Our target is a NADAR domain-containing protein from Tessaracoccus, and the site we are looking at is a short stretch of helix with several loops beside it.

Here is the target: MVILEPYSVAELRTAFAAGAGLDLLLFHGHVPEHPGQVDNGCLSEHYPAPFESDGELFRTVEHYLAWRKATLFGDTHSAQRVLRAESPTTARAIGRTVRPFNDEVWKSHRFEVAVAANVAKFAADPQLADHLRSTGRAVLVNASPIDRVWGIGLSAEDPAALDPARWPGLNIQGFALMEARRRLLS

And here is the starting design, a minibinder of 64 residues: MNLNEEERESLKEIGDEVQMIAKELHWLLYGTNKLENFPDYKKEVKPIYKEVVKLWIKIQKDLE

The target's helix presents P88, T89, R92, A93 and R96, while its loops supply H30, H46, S87 and the run from P145 to R148. The binder meets this surface with two helices. All the structures and binding effects here are computed predictions, with no experiment behind them. Each round edits the best design so far, which we call the template.

## Round 1: W27R and W56Y

We begin with two binder tryptophans. W27, on the first helix, rests against the target's H30, S87, P88 and T89. W56, on the second, lies against the target's I146 and R148.

After W27R and W56Y, the predicted affinity is far lower, so the template stays. The variant has no reliable placement on the target. Lost aromatic surface may be responsible, but we cannot separate the edits.

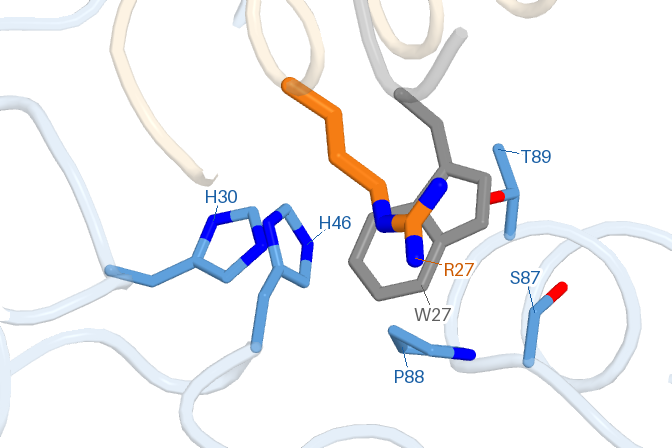
W27R beside target H30, H46, S87, P88 and T89, with the old side chain gray, the new one orange and target residues blue. Each close-up shows one of several predicted models, with close polar atoms joined by dashes; the text counts only contacts that most of the models share.

## Round 2: W27L

Now binder W27 alone changes, offering leucine to target H30 and the S87 to T89 stretch. This variant is predicted to associate less readily than the template, and we set it aside. Its pose is uncertain. Leucine is hydrophobic, but perhaps cannot cover the patch as a broad, flat ring does.

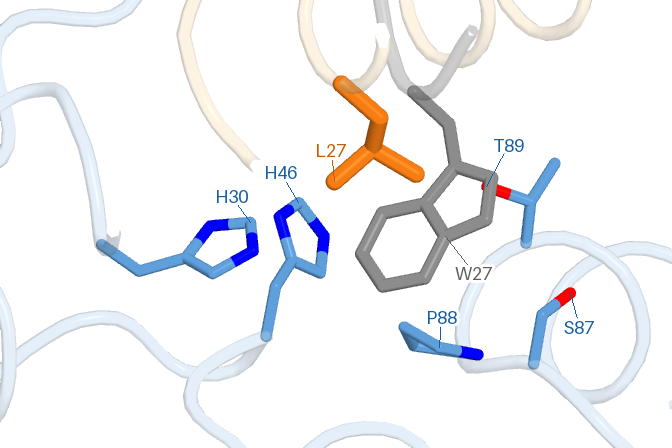
W27L with target H30, H46, P88 and T89.

## Round 3: W27I

Next, isoleucine replaces the same tryptophan over the same patch. The binder bearing W27I is expected to stick less well than the template, so W27 stays. Again, no dependable pose emerges. Together with leucine, this suggests that hydrophobicity alone is not enough here.

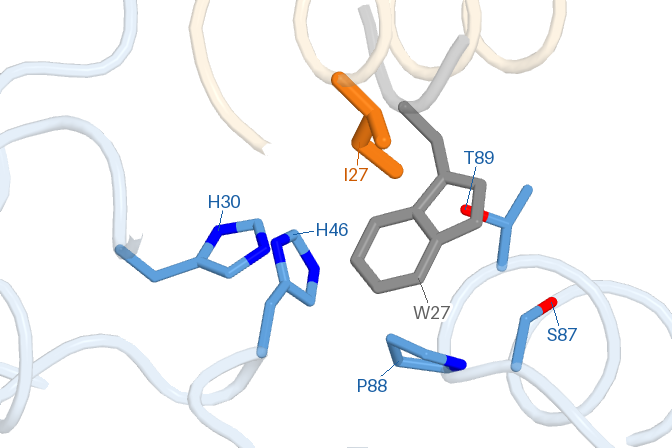
W27I with target H30, H46, P88 and T89.

## Round 4: A22K and E24V

On the binder's first helix, A22 sits against target I146, while E24 touches target T89 and hydrogen-bonds to it. The prediction marks A22K with E24V as strongly affinity-reducing, and neither is kept.

We have no trustworthy new contacts to inspect. Lysine may crowd I146, and valine's side chain cannot make the hydrogen bond, so either edit or both could be at fault.

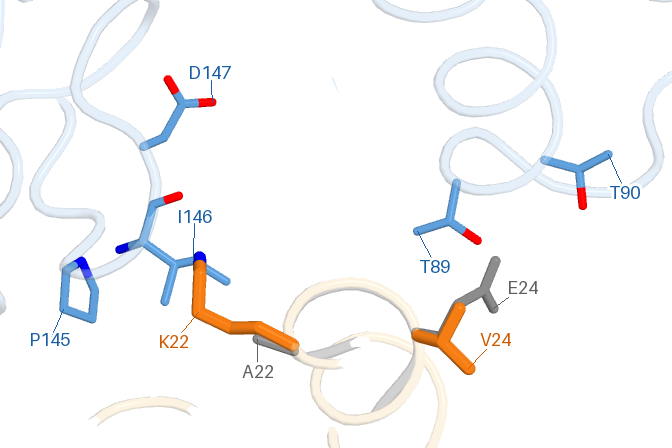
A22K and E24V laid onto the earlier design's pose, with target T89, T90, P145, I146 and D147.

## Round 5: W56Y and Q60M

Over on the second helix, binder W56 contacts target I146 and R148, and binder Q60 also leans on R148. After W56Y and Q60M, the computed affinity is higher, and this becomes the template.

Y56 keeps the contact with I146 but leaves R148, while M60 lies against that arginine. Methionine's flexible, nonpolar chain may suit the arginine's hydrocarbon stem, though the credit belongs to the pair. Since tyrosine is acceptable here, W27R looks the likelier problem in round 1.

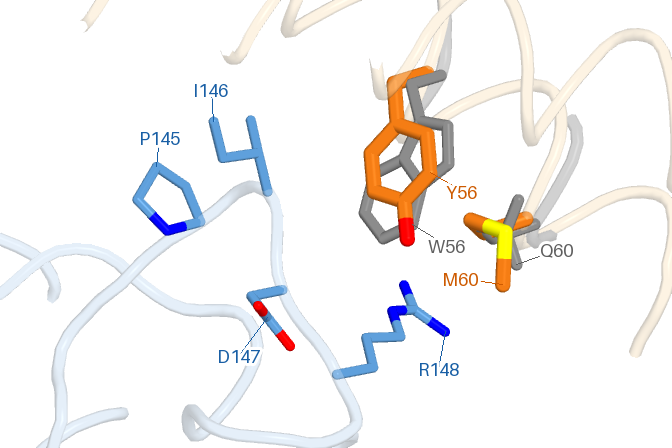
W56Y and Q60M with target P145, I146, D147 and R148.

## Round 6: M20Q

Binder M20 lies across R92, A93 and R96 of the target's helix, and we replace it with glutamine. The variant is predicted to associate more readily than the template, so M20Q is carried forward.

Q20 still touches A93 and R96, and now hydrogen-bonds to target R92 and the backbone of target T89. Glutamine has about methionine's reach, so it probably preserves the fit while its amide satisfies nearby polar groups.

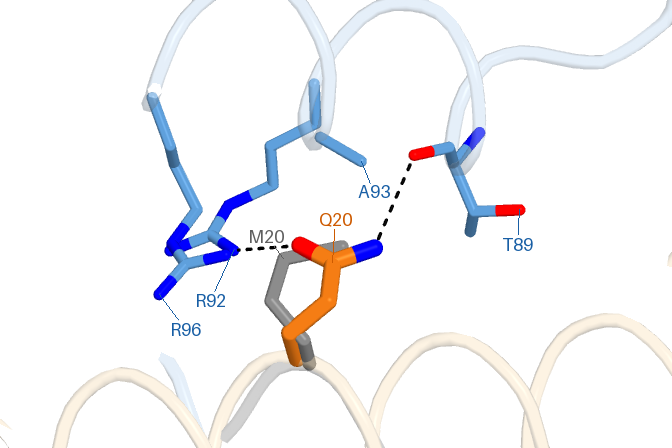
M20Q with target T89, R92, A93 and R96.

## Round 7: Y30R and V53A

Binder Y30 only grazes target H30 and V31, whereas binder V53, on the second helix, nestles against target P145 and I146. The binder bearing Y30R and V53A is modelled as sticking less well than the template, and we drop both edits.

R30 does settle against H30 and V31, but A53 loses P145 and hardly reaches I146. The lost hydrophobic packing plausibly outweighs anything the arginine adds.

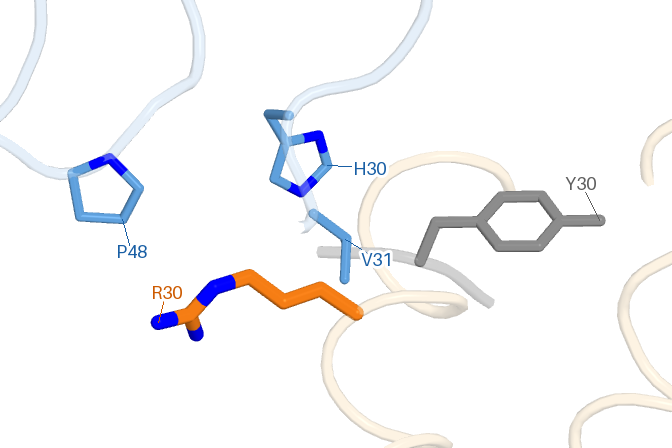
Y30R with target H30, V31 and P48.

## Round 8: E17D and K23F

On the template's first helix, E17 forms a salt bridge with target R96. Binder K23 bridges to target D147 and touches target I146 and R92, which puts its positive charge near the arginine's. In the prediction, E17D with K23F is affinity-enhancing, and both join the template.

The shorter D17 keeps the salt bridge. F23 fits against target H46, R92, I146 and D147. Broader packing and relief from charge repulsion may more than repay the lost bridge to D147, although neither edit is tested alone.

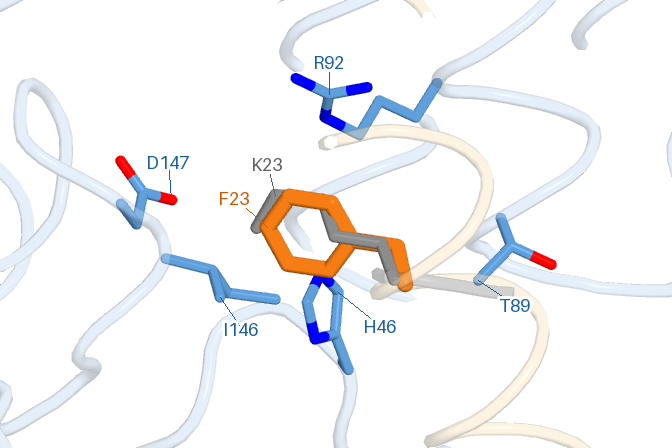
K23F with target H46, T89, R92, I146 and D147.

## Round 9: Q19E and Y56W

Binder Q19, on the first helix, hydrogen-bonds to both target R92 and the backbone of target I146. Binder Y56 rests on that same isoleucine. After Q19E and Y56W, the predicted affinity is much lower, and the template is unchanged.

E19 makes a salt bridge with R92 but loses the backbone bond, while W56 regains target R148. Elsewhere, binder W27 picks up target H46, but binder Y30 loses a backbone hydrogen bond with target H30, binder V53 leaves target P145, and binder E64 loses its salt bridge to R148.

Glutamate lacks glutamine's hydrogen-bond donor, which may be what holds the I146 loop. The returning tryptophan could also contribute.

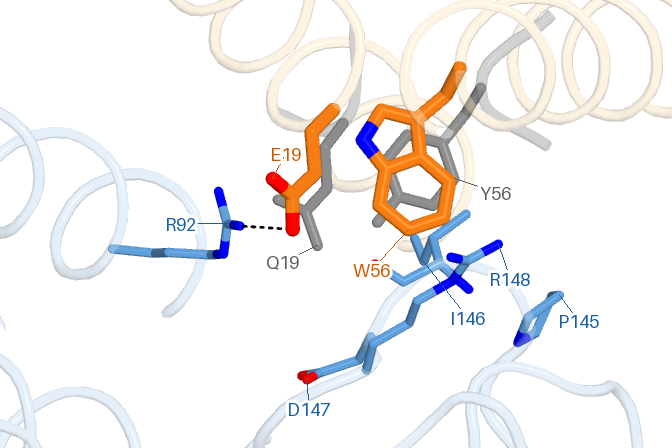
Q19E and Y56W with target R92, P145, I146 and R148.

## Round 10: Q19F and A22T

Here phenylalanine replaces binder Q19, the link between target R92 and I146, and threonine replaces binder A22, also against I146. The variant is expected to associate far less readily than the template, and we discard it.

Its position on the target is unresolved. Phenylalanine cannot reproduce the amide's hydrogen bonds, and threonine is bulkier and less comfortable in a helix than alanine. Either could matter.

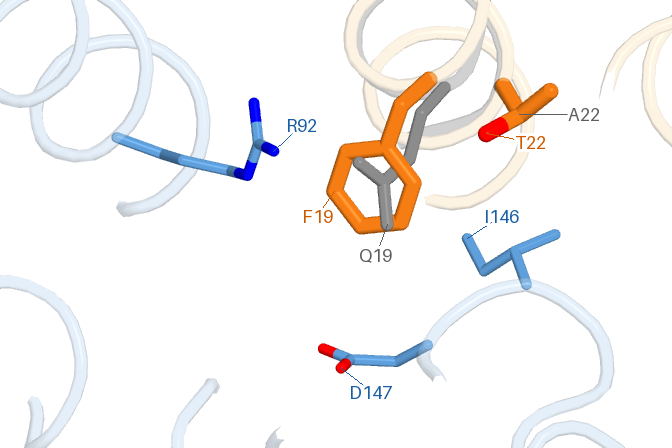
Q19F and A22T with target R92, I146 and D147.

## Round 11: W27Y

We return to binder W27, against target H30, S87, P88 and T89, this time with tyrosine. The binder bearing W27Y is predicted to stick about as well as the template, which keeps its tryptophan.

Y27 touches the same residues, although binder Y30 loses its backbone hydrogen bond with target H30. Recall leucine and isoleucine: they were tried on an earlier template, but the contrast suggests that this patch prefers an aromatic ring.

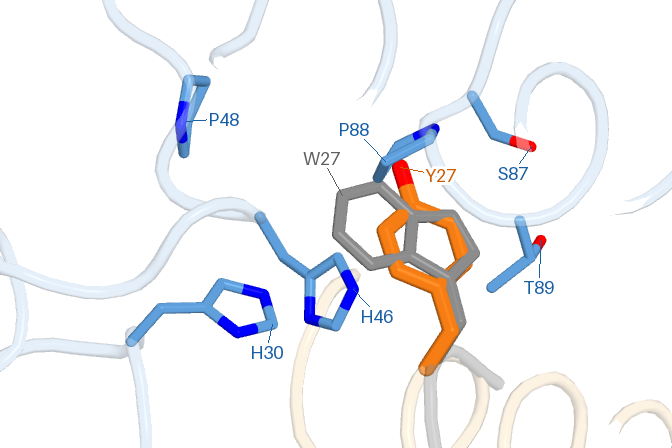
W27Y with target H30, H46, P48, S87, P88 and T89.

## Round 12: H26E

Binder H26, on the first helix, just brushes target H28 and G29. Changing it to glutamate is computed to be affinity-enhancing, and H26E enters the template.

E26 lies against target H30, and neighbouring binder W27 gains target H46, while binder Y30 gives up its backbone hydrogen bond with H30. The benefit may come from a closer fit around these histidines, since E26 shows no salt bridge.

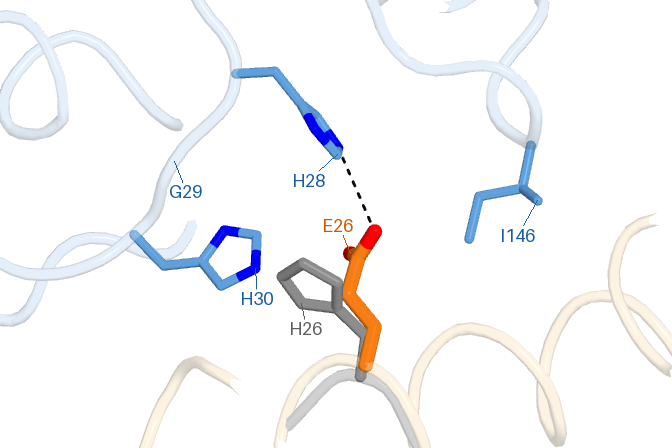
H26E with target H28, G29, H30 and I146.

## Round 13: N4T

Binder N4 sits in a loop near the start of the chain, with no lasting target contact. After N4T, the predicted affinity is about the same, and we keep N4. Threonine finds no steady partner either, which probably explains the indifference.

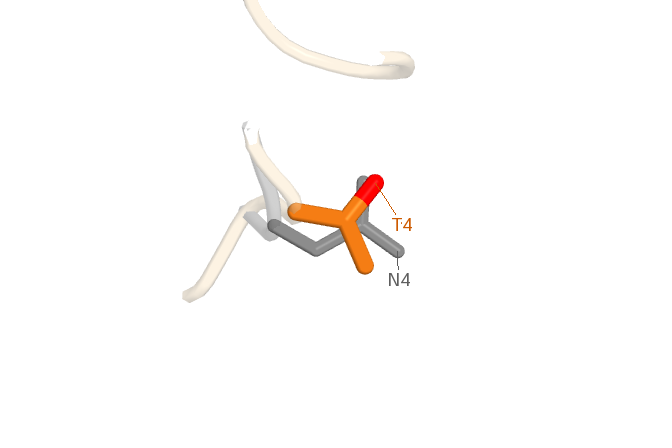
N4T, with no target residue close enough to draw.

## Round 14: K46E

K46E reverses a charge on the binder's second helix, where the lysine has no regular partner on the target. The variant is modelled as associating about as readily as the template, and is not adopted. E46 likewise makes no stable contact, so its charge presumably matters little.

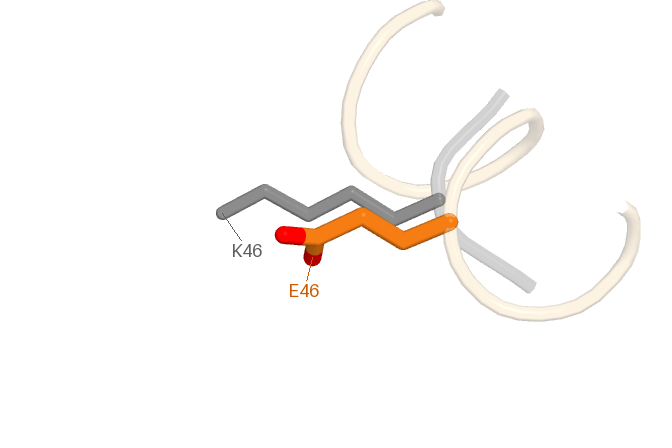
K46E, with no target residue within drawing range.

## Round 15: K43E

One helical turn away, binder K43 also lacks a persistent target contact. The binder bearing K43E is expected to stick about as well as the template, so K43 stays. The glutamate does not engage the target either. Even with an arginine-rich site, negative charge outside the interface seems to offer little.

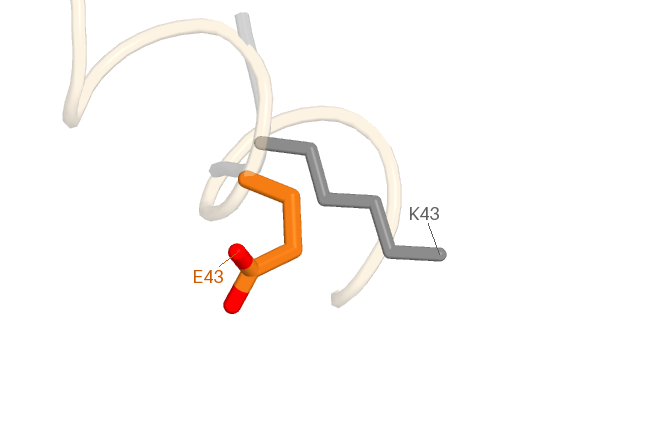
K43E, with no target residue near enough to show.

## The resulting design

The best design is the template from round 12, carrying E17D, M20Q, K23F, H26E, W56Y and Q60M. It is predicted to bind far better than the starting design.

Here is its sequence: MNLNEEERESLKEIGDDVQQIAFELEWLLYGTNKLENFPDYKKEVKPIYKEVVKLYIKIMKDLE

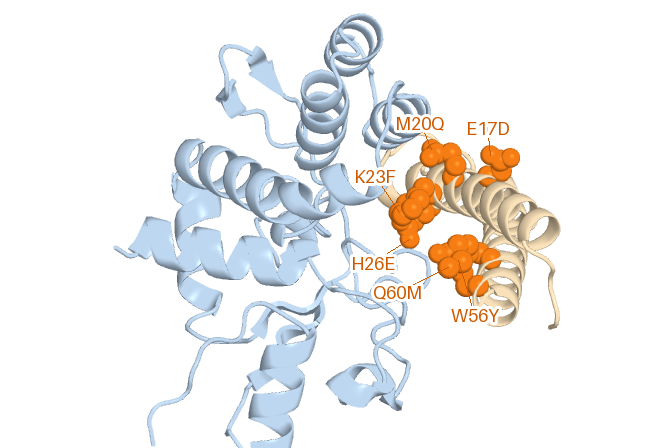
The whole final complex, with the target pale blue, the binder pale orange and side chains that differ from the start as orange spheres.

So what does this target want? Along its helix, the predictions favor well-placed polar groups: an acid at binder position 17 for target R96, glutamines at 19 and 20 that link target R92 to the target's backbone, and glutamate at 24 for target T89. They also favor aromatic rings, with phenylalanine at binder position 23 between target R92 and I146, and tryptophan or tyrosine at 27 over target H30 and P88, helped by glutamate at 26.

Around target I146, the favored binder offers a small alanine at 22, valine at 53 and tyrosine at 56, while its M60 and E64 attend to target R148. Several of these preferences rest on paired edits, so hold them loosely.

The predictions argue against leucine or isoleucine at binder position 27, and probably arginine too. More tentatively, they warn against losing the amide at 19, enlarging 22, removing the hydrogen bond at 24 or shrinking 53. What they favor is packing around I146 and P88, with hydrogen bonds securing the surface between them.